User: The target is a DUF2493 domain-containing protein from Pelotomaculum sp., possibly just one domain of it. Where does this 67-residue minibinder sit on it?

Target: MIVIICGDRNWTDEDTIDEYIKTLPPNSTIIHGNYRGVDKKAAKLGTLRGHRVIPMDAEWSKYRRGAGPIRNRRMLEEGQPDLVVAFHDDLSRSKGTADMLGQAEARGIPTEVRRSKQY

Starting binder: MSEFMRSLSPAQKRRQVRIYQRRLRQYQRRGVEAVREAGSPEAARAVAEFFGTRLRHLRQAIRELRQ

Predicted starting complex, target first:
């Protein structure tokens, strides 16, 4: 099973991420953008639960405004995920998370948005 | 309905329905294979639930685009 995890760079609610990761079949793969918040927390939790974790950094020094969307496209093309899961309470505040979800939807890849417990 | 789906014209919605239908068929086949290849009854159940949830989401997306 291959999942892209993305979301809020200021996310603190590790329990919501772990509750999701618990549901993954054994030996799943987690792909993430290697940012602070959701990405780094998902990487830690996925590793602890024995999943393969693949970081894909954006190339901010190589690309101007396009680095994020280009990395998001690479995650879909190279990762071939079964699902994109975003952890965010307010998508209108994140162009990067919204872009990830939109690119996945255009390809027919299922998406989920999960909220914090305080949402 | 997602922001993406709300942005689509009628022609784009019809094309998107076909994309989701193709994905649905792919996931049905992949789900059967993945359950068969699971190494335990517990793993098979987790795989079946993962694909079952994704199939329900795809069917819902198709329904929303067709209204």
């Amino acid at each position: 099973m291959i999942v892209i995890i993305c979301g809020d760079r200021n996310w603190t609610d590790e329990d919501t991420i772990d509750e999701y990761i618990k549901t993954l079949p054994p030996n799943s793969t987690i792909i993430h953008g290697n940012y602070r918040g959701v990405d780094k927390k998902a990487a830690k939790l996925g590793t602890l639960r024995g999943h393969r974790v693949i970081p894909m950094d954006a190339e901010w020094s190589k690309y101007r405004r396009g680095a994020g969307p280009i990395r998001n496209r690479r995650m879909l093309e190279e990762g071939q995920p079964d699902l994109v899961v975003a952890f965010h309470d307010d998508l209108s505040r994140s162009k990067g998370t919204a872009d990830m979800l939109g690119q996945a939807e255009a390809r027919g890849i299922p998406t989920e948005v999960r909220r914090s417990k305080q949402y | 309905m997602s922001e993406f789906m709300r942005s689509l014209s009628p022609a784009q919605k019809r094309r998107q329905v076909r994309i989701y239908q193709r994905r649905l068929r792919q996931y049905q086949r992949r789900g059967v294979e993945a359950v068969r290849e699971a190494g335990s009854p517990e793993a098979a159940r987790a795989v079946a639930e993962f694909f079952g949830t994704r199939l329900r989401h795809l069917r819902q997306a198709i329904r929303e685009l067709r209204q």

Reply: It covers a largely nonpolar patch around target Met1, Pro25, Leu83 and Pro110, along with acidic Asp82, Glu105 and Glu112 and the backbone near Gly108. Every structure here, and every gain, loss or unchanged result, is a computational estimate rather than a measurement. Each mutant is made from and compared with the reference, the best design so far.

User: What happens with binder Ala46 to Arg?

Reply: Predicted binding is far weaker. Ala46, in the binder's third helix, rests against target Pro25. The mutant has no reliable placement, so what the long, charged replacement does there is unclear.

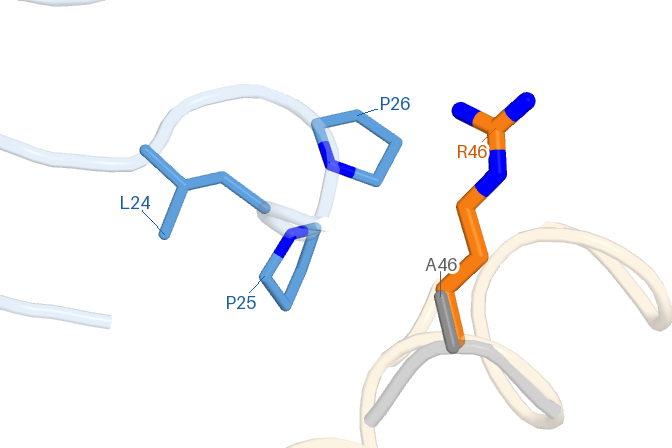
Ala46 to Arg, with the old side chain gray, the new one orange, and target Leu24, Pro25 and Pro26 blue. Dashes in these pictures mark polar contacts in a single prediction; the text counts only contacts that most of the models share.

User: And Tyr20 to Leu, in the binder's second helix?

Reply: The modelled interface deteriorates sharply. The tyrosine lies against target Gly108, and with leucine the binding arrangement is uncertain. A flat ring may cover the exposed glycine backbone better than a branched chain.

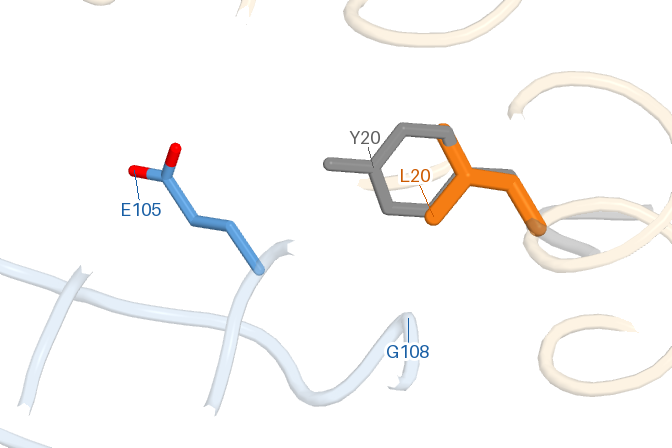
Binder Tyr20 to Leu, with target Glu105 and Gly108.

User: What about its neighbor, Ile19 to Leu?

Reply: This mutant scores far below the reference. Isoleucine only grazes target Ala106, Arg107 and Gly108, whereas leucine settles against Gly108. That closer contact doesn't explain the loss.

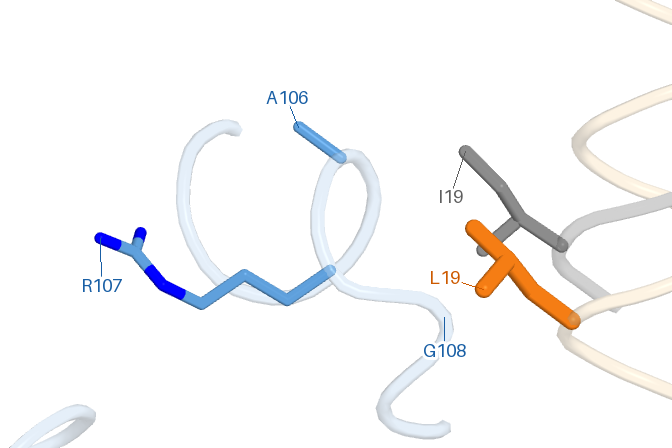
Ile19 to Leu, beside target Ala106, Arg107 and Gly108.

User: How do Phe4 to Arg, Met5 to Leu and Arg23 to His fare together?

Reply: Predicted affinity is much lower. In the binder's first helix, Phe4 leans on target Glu105 and Ala106, while Met5 has no lasting contact. Binder Arg23 hydrogen-bonds to the backbone of target Arg107. The mutant cannot be placed reliably, and no single edit can be blamed.

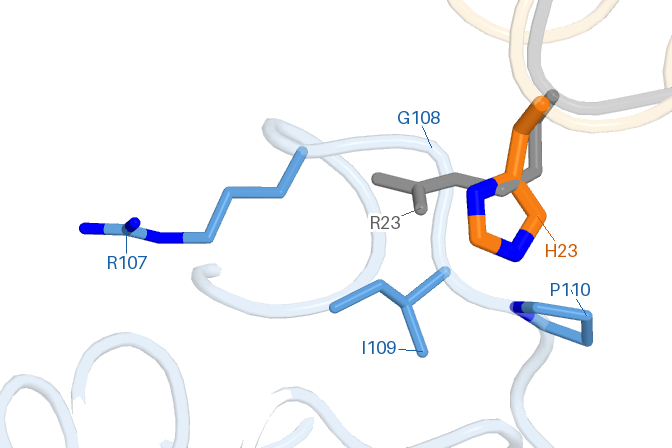
Arg23 to His, with target Arg107 through Pro110.

User: Suppose the edits are Phe4 to His, Tyr20 to Gly and Val47 to Phe.

Reply: That is expected to be a far weaker binder. The edits make position 4 more polar, remove the ring over target Gly108 and add bulk where valine meets target Pro25. Any of these might matter, but the new contacts are uncertain.

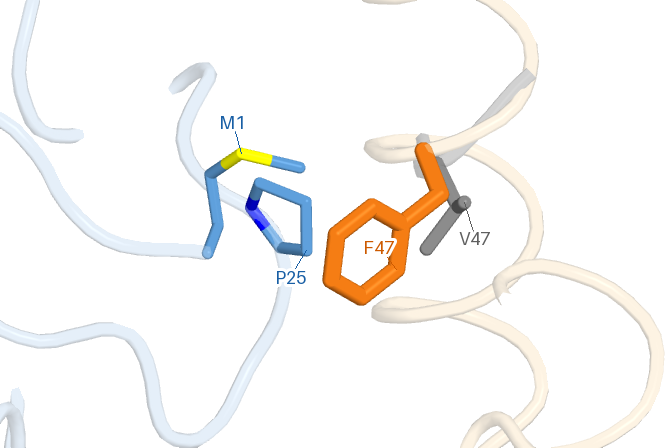
Val47 to Phe, overlaid on the reference pose, with target Met1 and Pro25.

User: What does Gln16 to Asn do?

Reply: Predicted binding becomes much weaker. From the second helix, Gln16 hydrogen-bonds to the backbone of target Glu105. Asparagine keeps the amide but is one carbon shorter and may not reach, though no dependable pose confirms this.

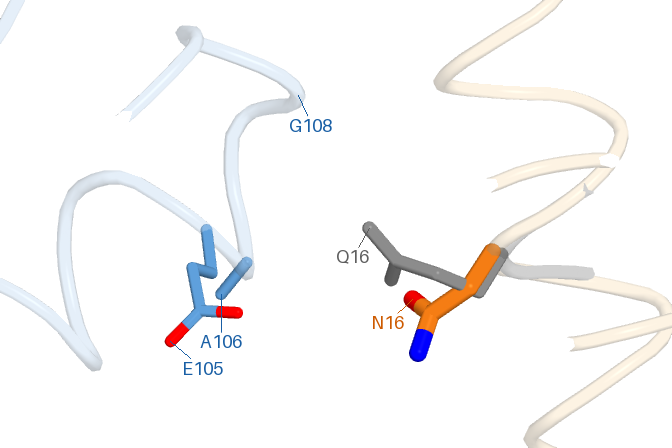
Gln16 to Asn, overlaid on the reference pose, with target Glu105, Ala106 and Gly108.

User: And Phe4 to Asn alone?

Reply: It scores far below the reference, with no clear docking arrangement. A small polar amide probably cannot replace the ring's packing against target Glu105 and Ala106.

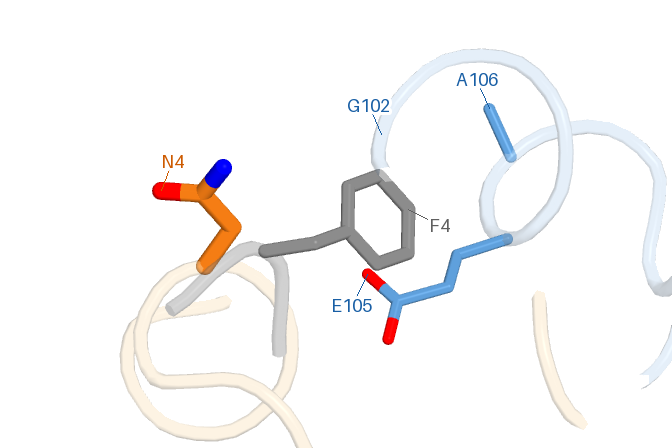
Phe4 to Asn, near target Gly102, Glu105 and Ala106.

User: What about Tyr20 to Leu, Arg30 to Lys and Val47 to Ser?

Reply: Predicted affinity is lower. Lys30 preserves the salt bridge to target Asp82, but Leu20 only brushes target Gly108, and Ser47 skims target Pro25 and Pro26. Binder Arg23 also loses its backbone hydrogen bond while gaining contact with target Pro110. Looser packing may contribute, though the contacts don't explain why the loss is milder than with Leu20 alone.

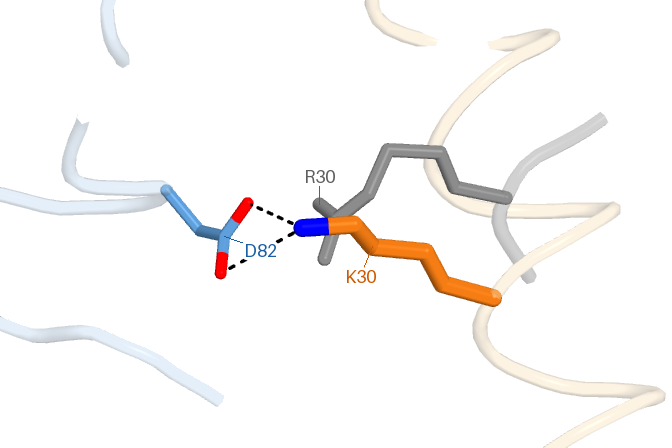
Arg30 to Lys, with target Asp82.

User: How does Phe4 to Trp compare?

Reply: The modelled interface deteriorates greatly, leaving the binder's position uncertain. Tryptophan is still aromatic, so the spot against target Glu105 and Ala106 may depend on phenylalanine's particular size and shape.

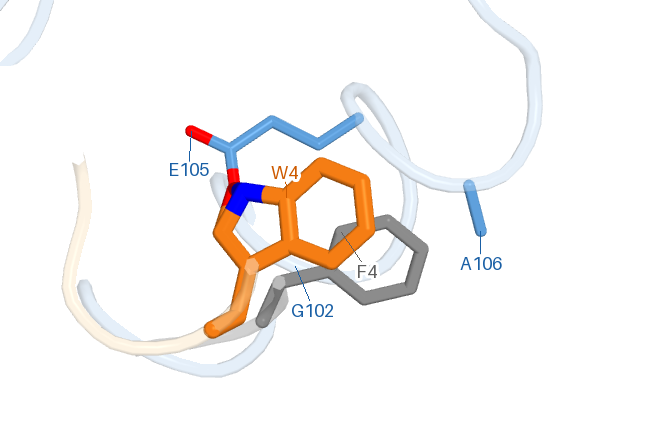
Phe4 to Trp, near target Gly102, Glu105 and Ala106.

User: And Ser2 to Met, Phe50 to Val and Phe51 to Pro?

Reply: Predicted binding is far weaker. In the reference, Ser2 hydrogen-bonds to target Glu105, Phe50 nestles among target Met1, Val3, Leu24, Pro25, Asp82 and Leu83, and Phe51 touches that same methionine. The mutant has no trustworthy pose. Losing the hydroxyl or the rings could hurt, as could proline distorting the third helix.

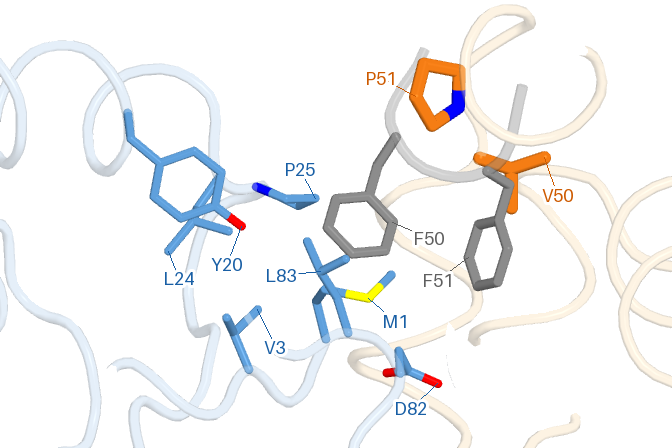
Phe50 to Val and Phe51 to Pro, overlaid on the reference pose, with target residues including Met1, Leu24, Pro25 and Leu83.

User: What comes of Glu37 to Ala?

Reply: Predicted affinity is higher, and this mutant becomes the reference. Neither side chain at this second-helix position steadily touches the target, so contacts don't explain the gain. Alanine's preference for helices might help the fold.

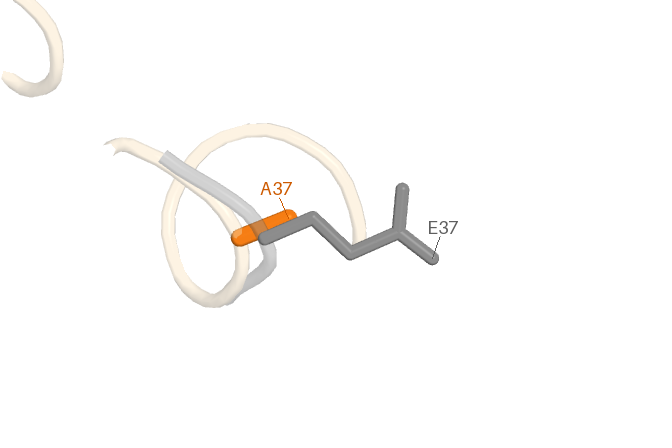
Glu37 to Ala, with no target residue near enough to draw.

User: With Ala37 kept, what about Ala46 to Arg, Glu49 to Ser and His57 to Arg?

Reply: The mutant scores far below the reference and is not kept. Position 46 still meets target Pro25, position 49 still lacks a steady partner, and Arg57 adds a salt bridge to histidine's contact with target Glu112. These contacts offer no clear reason for the drop.

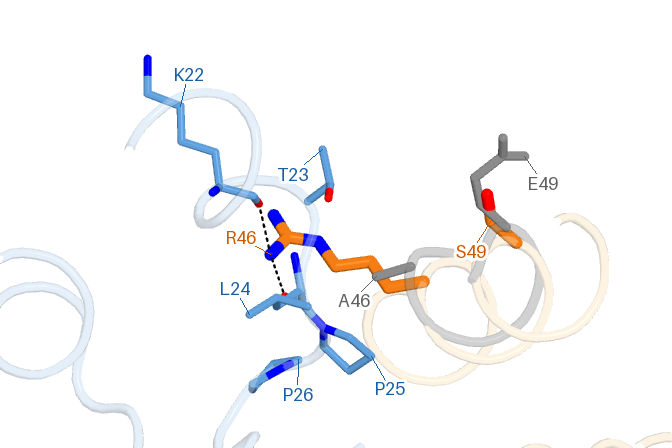
Ala46 to Arg and Glu49 to Ser, with target Lys22 through Pro26.

User: And Ala46 to Arg, Arg54 to Val and His57 to Arg?

Reply: The modelled interface improves greatly, and all three edits join Ala37 in the new reference. Arg46 extends beyond alanine's contact with target Pro25 to lie along Thr23 and Leu24, hydrogen-bonding to the Leu24 backbone. Val54 keeps contact with target Pro110 but gives up Leu83 and the Glu112 salt bridge. Position 57 leaves target Glu112 to hydrogen-bond with the Thr111 backbone.

Elsewhere, binder Tyr20 gains a hydrogen bond to the backbone of target Glu105, and binder Tyr27 shifts its bond from the backbone of target Asp82 to the side chain. Both earlier Arg46 mutants retain Arg54, so compact, neutral valine may relieve crowding or repulsion along this helix. No mutant isolates that edit, however, so the credit belongs to the combination.

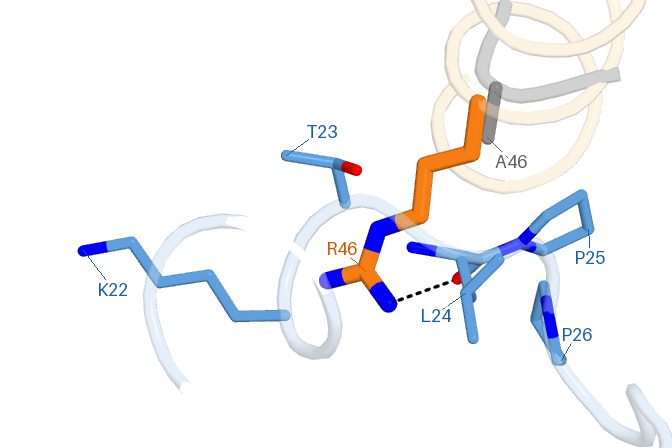
Ala46 to Arg, with target Lys22 through Pro26.

User: From there, what does Phe50 to Ile do?

Reply: It is expected to give a much weaker binder. Isoleucine retains target Met1 and Pro25 but loses Leu24, Asp82 and Leu83. Binder Ala43 and Arg46 also lose packing, although Arg57 gains a salt bridge to target Glu112. The broad ring probably fills space that a smaller hydrophobic group cannot.

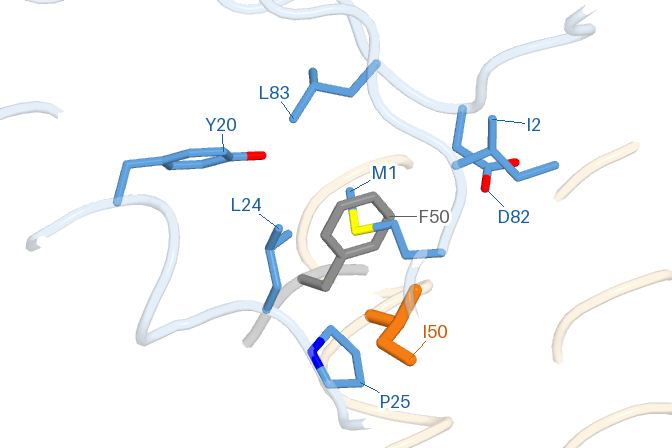
Phe50 to Ile, with target residues including Met1, Leu24, Pro25, Asp82 and Leu83.

User: What about Glu49 to His?

Reply: Predicted affinity is essentially unchanged, so the reference keeps glutamate. Both side chains now rest against target Thr23, suggesting that this contact doesn't require a negative charge.

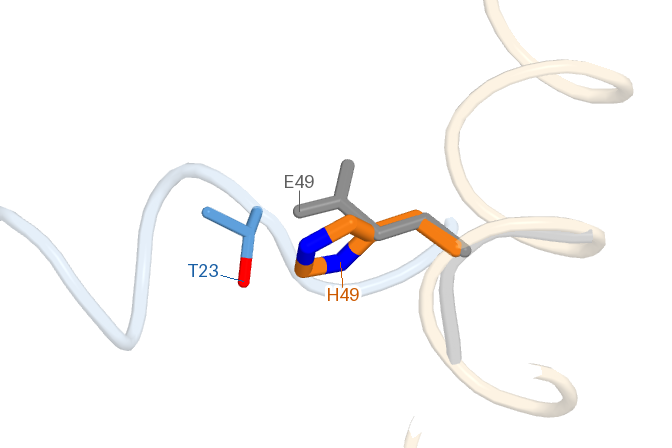
Glu49 to His, beside target Thr23.

User: And Phe4 to Tyr, Gln16 to Asp and Arg46 to Tyr?

Reply: Predicted binding is far weaker, with no reliable placement. Tyr4 adds a hydroxyl to the ring against target Glu105 and Ala106. Asp16 replaces a hydrogen-bond donor with negative charge near that glutamate, and Tyr46 replaces the arginine bonded to target Leu24. Each could hurt, but their effects can't be separated.

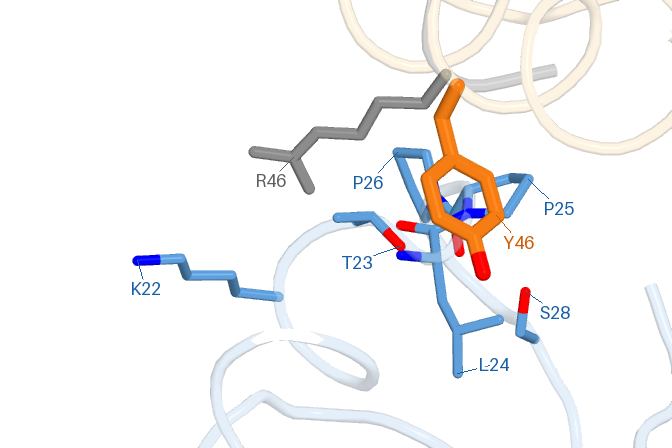
Arg46 to Tyr, overlaid on the reference pose, with target residues including Thr23, Leu24 and Pro25.

User: Which design is best overall?

Reply: The one carrying Glu37 to Ala, Ala46 to Arg, Arg54 to Val and His57 to Arg. Its predicted binding is far stronger than the starting design's, and its interface is modelled with confidence.

Sequence: MSEFMRSLSPAQKRRQVRIYQRRLRQYQRRGVEAVRAAGSPEAARRVAEFFGTVLRRLRQAIRELRQ

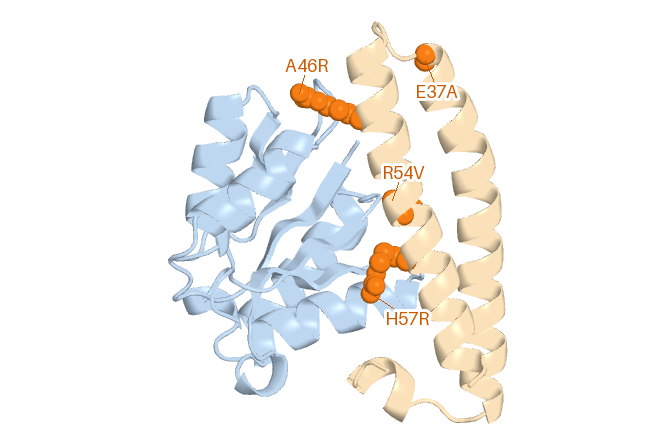
The whole complex, with the target pale blue, the binder pale orange and the changed side chains as orange spheres.

User: So what does this target want from a binder?

Reply: The predictions favor fitted aromatic packing: binder Phe50 in the patch around target Met1, Leu24 and Leu83, binder Phe4 against target Glu105 and Ala106, and binder Tyr20 over target Gly108. They also favor donors long enough to reach the target's backbone, as binder Gln16, Arg23, Arg46 and Arg57 do, while binder Tyr27 and Arg30 engage target Asp82. On the binder, Arg46 and Arg57 are supported only together with Val54, alanine is preferred to glutamate at 37, and position 49 accepts glutamate or histidine.

They disfavor shrinking Phe50, resizing Phe4, shortening Gln16, or placing leucine at binder position 19 or 20. Adding a salt bridge to target Glu112 is no assurance of stronger predicted binding, and the best design does without one.